Designing a nanobody against the tellurite resistance protein TehB

The target was TehB, a tellurite resistance protein from Pseudomonadota, possibly represented here by only one domain.

Target sequence: MFLQAETIPGLIDNMQRCTKPGGYNLIVAAMNTEDYPCNVGFPFAFKNRELSGYYAGWEQLKYNEDVGELHRTDAQGNRIKLRFATLLARKPA

Starting nanobody: EVQLVESGGGLVQAGGSLRLSCVASGITDRDSLMAWYRQPPGNERDWVATIRNGKTTYADSVKGRFTVSRDNAKNTLYLQMNSLEPEDTATYYCWDFGLQIWGQGTLVTVSS

Structure prediction before any mutation:
Amino acid sequence: MFLQAETIPGLIDNMQRCTKPGGYNLIVAAMNTEDYPCNVGFPFAFKNRELSGYYAGWEQLKYNEDVGELHRTDAQGNRIKLRFATLLARKPA
Amino acid sequence: EVQLVESGGGLVQAGGSLRLSCVASGITDRDSLMAWYRQPPGNERDWVATIRNGKTTYADSVKGRFTVSRDNAKNTLYLQMNSLEPEDTATYYCWDFGLQIWGQGTLVTVSS
Repeated sequence: MFLQAETIPGLIDNMQRCTKPGGYNLIVAAMNTEDYPCNVGFPFAFKNRELSGYYAGWEQLKYNEDVGELHRTDAQGNRIKLRFATLLARKPA
Repeated sequence: EVQLVESGGGLVQAGGSLRLSCVASGITDRDSLMAWYRQPPGNERDWVATIRNGKTTYADSVKGRFTVSRDNAKNTLYLQMNSLEPEDTATYYCWDFGLQIWGQGTLVTVSS
């Protein structure tokens, strides 16, 4: 399954449209950032603040880009670290 | 039939400026989320900036150099690009969440 970058705005919009006023979206997604580049072949990864930007106008109860670890290791044997965008947002009434 | 049409691209030297426009050819939702993306040669389409109701968000690589704005009376989304660098070379696309359509793109080439 391959998600092209150009399909992501449509996917987010569909999630937003399908949410009732006052309802919530919860998203956790891998990021590709300058300090933690994503080299693990994920079909898509968000840039800094990209996901938060898609939810402009929603009440963003939680948004962070904290560093997490994959269970995979790099060529040097270190656990692979990525930032993850975590968003909890409530649709305006 | 509603279309988004990007324009304003061209060849510019590093350090220069360009202003891109994205014009909607029909009725649009003035509260919709709109965004600019770019696709560098041989690469995937990349998010640049988002705007809704005057709230703007920018990718780190363009923050401070690019400004997105919207003129609802003209159904036009703008991207002012200053201090252009060769790494900004790409086809620039707009997206309107309310219309769920892409424009055809406008090519920006930044020479050193």

Numbering runs sequentially along each chain, without an antibody scheme. The site spanned a helical stretch from P9 to R17 and a loop-and-helix segment from K47 to W58. At the start, the nanobody's CDR3 lay against the first, its CDR2 lay against the second, and framework residues reached both. All structures and binding effects here were computed, and only experiments could confirm them.

Every change was made to the nanobody. Each variant was built from and compared with the reference, the best design up to that point.

The first variant combined K55R in CDR2 with L99A and Q100S in CDR3. K55 and L99 had no steady contacts, while Q100 hydrogen-bonded to target D13 and N14. Predicted binding was weaker, and no reliable pose emerged. Serine may have been too short for those bonds, but no change was isolated.

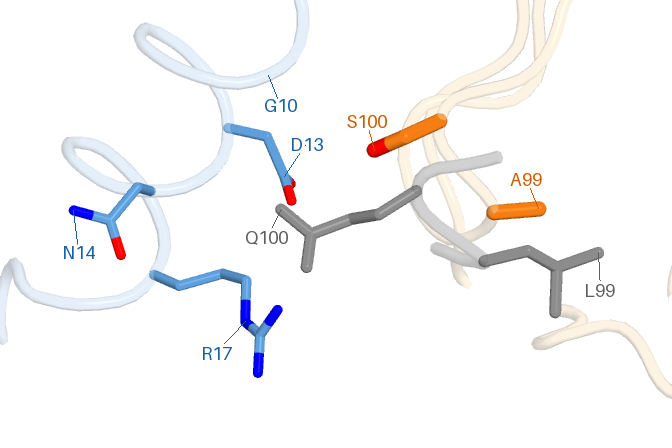
Q100S and L99A near target G10, D13, N14 and R17, with old side chains gray, new ones orange and target residues blue. Throughout, dashed lines are the polar contacts of just the one model drawn; the description keeps to bonds found in a majority of the models.

T50A changed a CDR2 threonine that only grazed target G53 and Y54. This was a better predicted binder and became the reference. Alanine still brushed G53, while framework Y37 gained a hydrogen bond to target E50 and framework E44 a salt bridge to target K47. A few other contacts faded, suggesting that the smaller side chain let the nanobody settle differently.

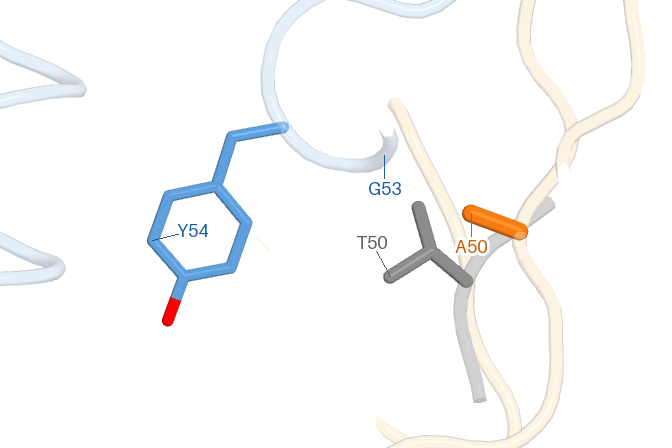
T50A beside target G53 and Y54.

F97E replaced the CDR3 phenylalanine resting on target P9, I12, D13, Q16 and Y54. The change was computed to be highly unfavorable, leaving no dependable pose. A carboxylate was probably ill suited to a partly hydrophobic patch beside the negative D13.

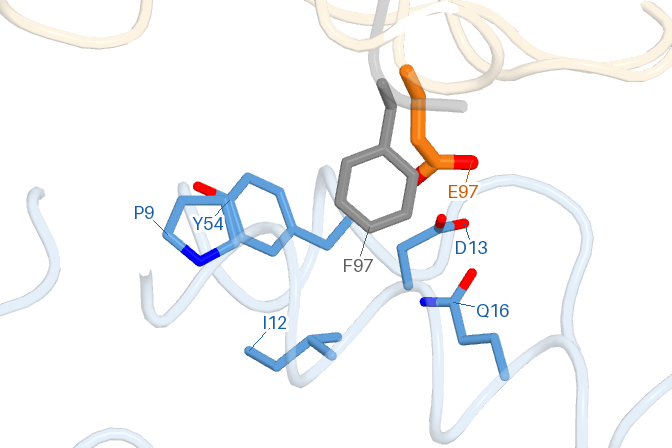
F97E, overlaid on the earlier pose, with target P9, I12, D13, Q16 and Y54.

Next came L33R, A50S and G98P. L33 in CDR1 lay against target Y54, A50 brushed target G53, and G98 in CDR3 grazed target D13. Predicted binding was much weaker, with no settled pose. A charge beside the aromatic ring, an added hydroxyl or a stiffened loop could each have contributed.

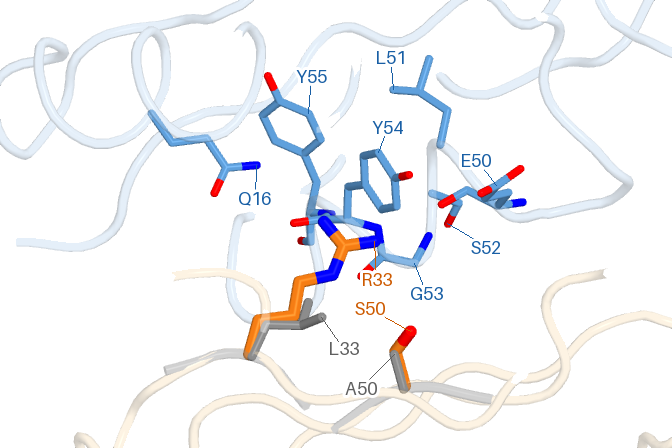
L33R and A50S, overlaid on the earlier pose, near target Q16 and E50 through Y55.

Another variant joined L33I, A50E and F97P, at positions facing target Y54, G53 and the patch around I12, respectively. It was a far poorer predicted binder and could not be placed reliably. Glutamate may have crowded G53 and proline distorted CDR3, though the effects were inseparable.

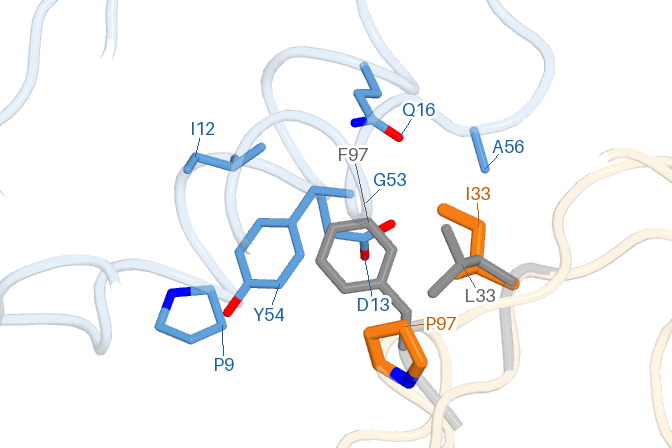
F97P and L33I, overlaid on the earlier pose, near target P9, I12, D13, G53 and Y54.

T57Y altered a CDR2 threonine lying against target G53. It was expected to hurt binding greatly, and no convincing pose was found. Glycine lets a partner approach the backbone closely, so the ring probably lacked room.

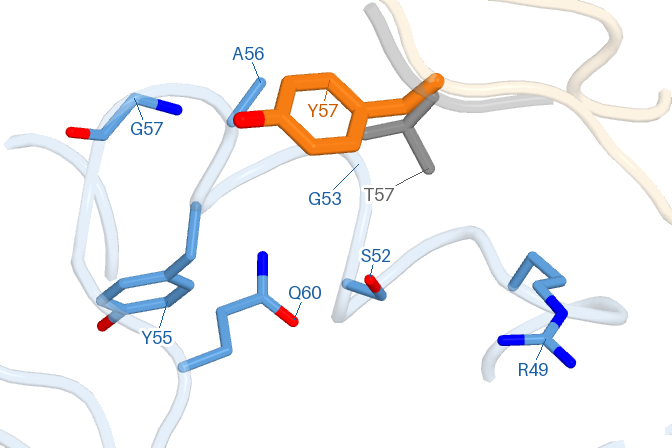
T57Y, overlaid on the earlier pose, near target R49, S52, G53 and A56.

A50S was then tried alone, at the alanine skimming target G53. The variant was expected to be a much weaker binder and had no reliable pose. Both serine and threonine thus trailed alanine, perhaps because a hydroxyl found no partner here, although the contacts did not explain so large a drop.

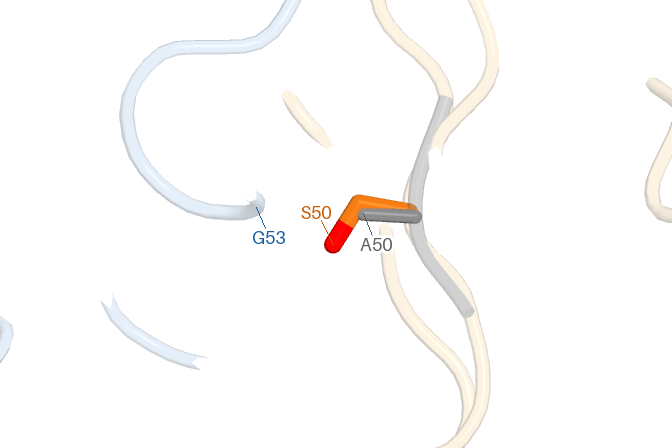
A50S beside target G53.

L33F put an aromatic ring in place of the leucine touching target Y54. Predicted binding fell sharply, and the pose became uncertain. The ring may have been too bulky for the space beside the tyrosine.

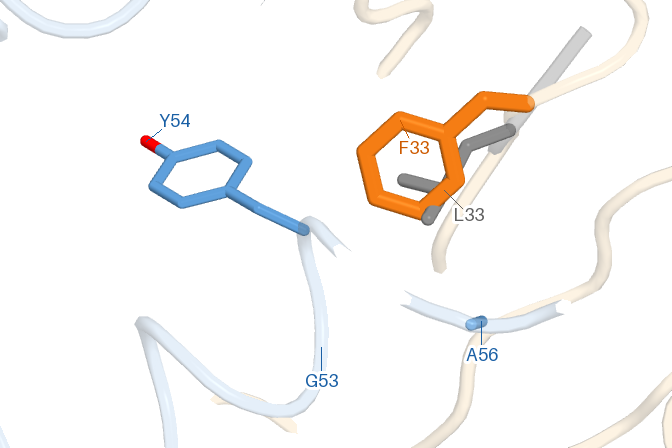
L33F near target G53, Y54 and A56.

T28I in CDR1 was combined with K55R and Q100S. T28 had no lasting contact, but in this reference K55 touched target G57 and Q100 lay on target P9 and G10. The set was computed to be very unfavorable, with no trustworthy pose. Suspicion fell on the two changes shared with the first variant, without proof against either.

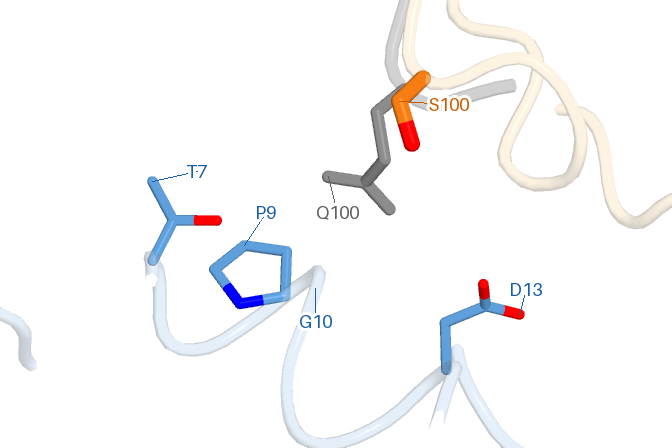
Q100S, overlaid on the earlier pose, near target T7, P9, G10 and D13.

G98R added a long, positive side chain where glycine had scarcely reached target D13. Predicted binding was stronger, and this became the reference. The arginine formed a salt bridge with D13 and lay against target R17. That bridge and the added packing apparently outweighed the repulsion between the arginines.

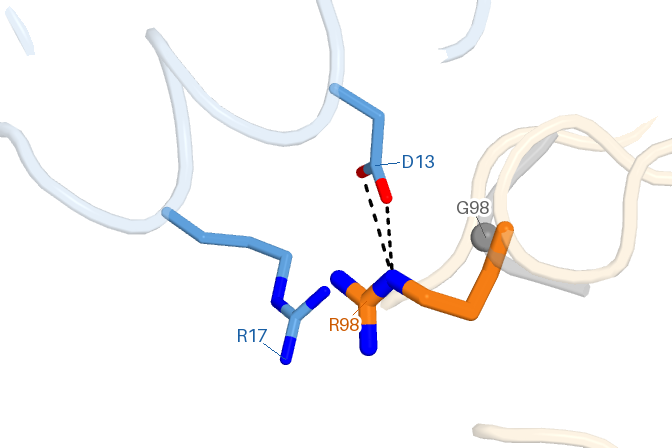
G98R with target D13 and R17.

F97L returned to the phenylalanine covering target P9, I12, D13, Q16 and Y54. The result was a poorer predicted binder. Leucine kept P9, D13 and Y54 but lost I12 and Q16, so its shorter, branched shape probably filled the patch less well.

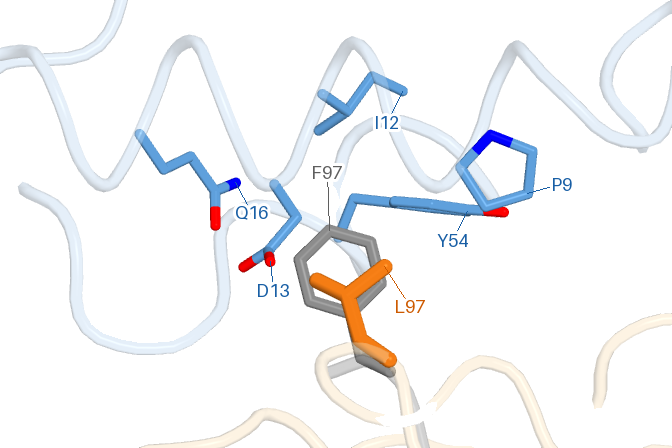
F97L with target P9, I12, D13, Q16 and Y54.

F97M offered the same patch a flexible, unbranched side chain. Predicted binding was essentially unchanged, and the reference kept phenylalanine. Methionine touched target I12, D13 and Y54, while nanobody R98 gained packing against D13. Reaching I12, which leucine missed, may have mattered more than being aromatic.

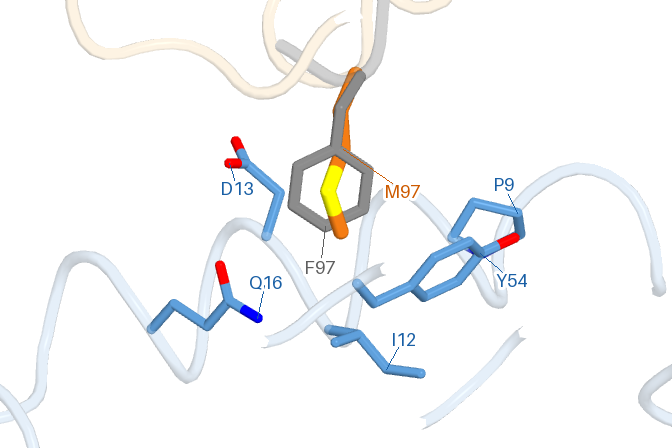
F97M with target P9, I12, D13, Q16 and Y54.

L33I, now alone, moved the branch point of the leucine against target Y54. It was expected to hurt binding substantially. Isoleucine still touched Y54, but framework W47 lost that residue, CDR2 R52 lost its hydrogen bond to the Y54 backbone, and F97 lost target Q16. These shifts hinted at altered seating without clearly accounting for the drop.

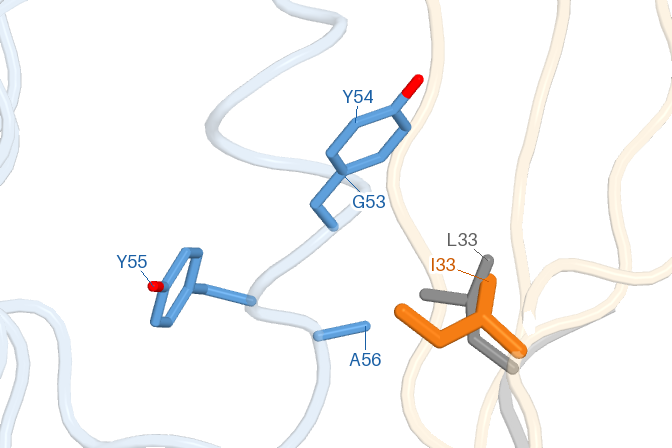
L33I near target G53, Y54, Y55 and A56.

L33D, R52Y and R98N came together. L33 touched target Y54, R52 hydrogen-bonded to target Q16 and the backbone of Y54 and A56, and R98 paired with target D13. Predicted binding was far weaker, and no clear pose remained. Losing both arginines while putting a charge against Y54 was a plausible cause.

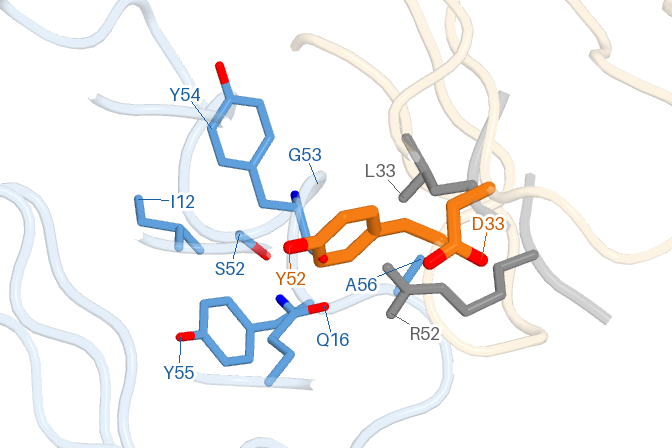
R52Y and L33D, overlaid on the earlier pose, near target I12, Q16 and S52 through A56.

The next variant carried L33V, T57V and F97M. L33 met target Y54, T57 met target G53 and A56, and F97 covered the patch around target I12. It was expected to be a stronger binder and became the reference. V33 kept Y54, V57 added target S52, and M97 touched I12, D13 and Y54, although framework D60 lost its salt bridge to target R49.

Valine at 57 is about threonine's size but nonpolar, which may have suited the close approach, yet no single change could be credited. The W47 and R52 contacts with Y54 disappeared here too, so their loss alone could not explain the L33I result.

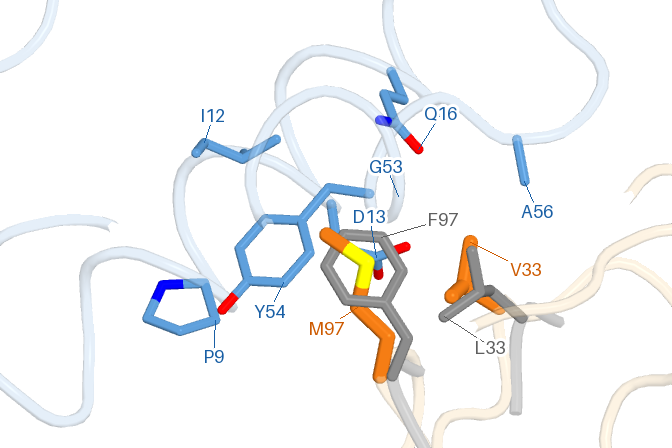
F97M and L33V near target P9, I12, D13, Q16, G53, Y54 and A56.

V33L and M97F restored two starting residues, alongside Q100S. V33 had touched target Y54, M97 target I12, D13 and Y54, and Q100 target P9. This was a much poorer predicted binder. It adopted a different pose, with L33 on target E50, G53 and Y54, F97 on target K47 and E50, and S100 hydrogen-bonded to K47. Since L33 and F97 had suited earlier references, Q100S was again a suspect, though never tested alone.

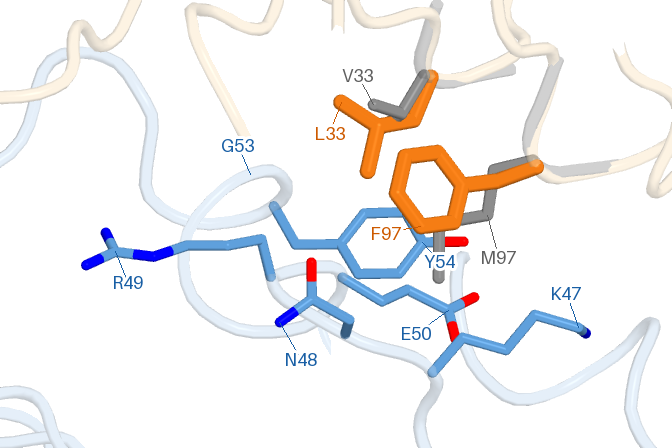
M97F and V33L, with the old binder overlaid on the new pose, near target K47 through E50, G53 and Y54.

I51A, W95Y and R98F changed a CDR2 residue grazing target A56, a CDR3 tryptophan on target P9 and Y54, and the arginine paired with target D13. Together they were computed to be strongly unfavorable and gave no reliable pose. Phenylalanine could not preserve the salt bridge, and the smaller side chains at 51 and 95 may also have loosened packing.

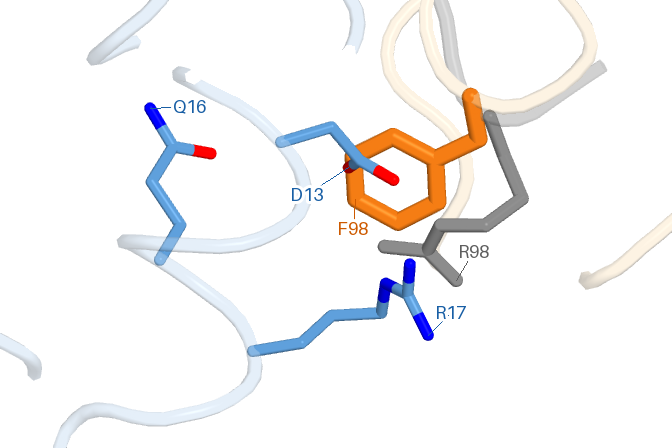
R98F, overlaid on the earlier pose, near target D13, Q16 and R17.

The best design overall carried L33V, T50A, T57V, F97M and G98R. It was a far better predicted binder than the start, with a confidently modelled interface.

Final nanobody: EVQLVESGGGLVQAGGSLRLSCVASGITDRDSVMAWYRQPPGNERDWVAAIRNGKTVYADSVKGRFTVSRDNAKNTLYLQMNSLEPEDTATYYCWDMRLQIWGQGTLVTVSS

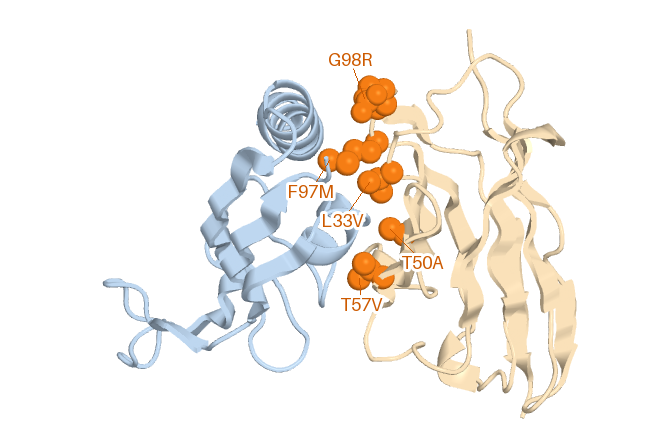
The final complex, with the target pale blue, the nanobody pale orange and side chains that differ from the start as orange spheres.

For this target, the predictions favored nonpolar cover over P9, I12 and Y54, supplied by nanobody W95, methionine or phenylalanine at 97, and valine or leucine at 33. Facing target G53, they favored alanine at 50 and a compact residue at 57, valine in the best combination. Beside target D13, they favored arginine at 98. The best design also kept R52 bonded to target Q16 and the A56 backbone, Q100 on target P9, and framework Y37, E44, W47 and D60 against the target's K47 to Y54 stretch, although none was varied alone.

The predictions argued against glutamate or leucine at 97, phenylalanine or isoleucine at 33, serine at 50 and tyrosine at 57. Charges at 33, prolines in CDR3 and serine at 100 appeared only in combinations with weaker predicted binding, so the case against them was less certain.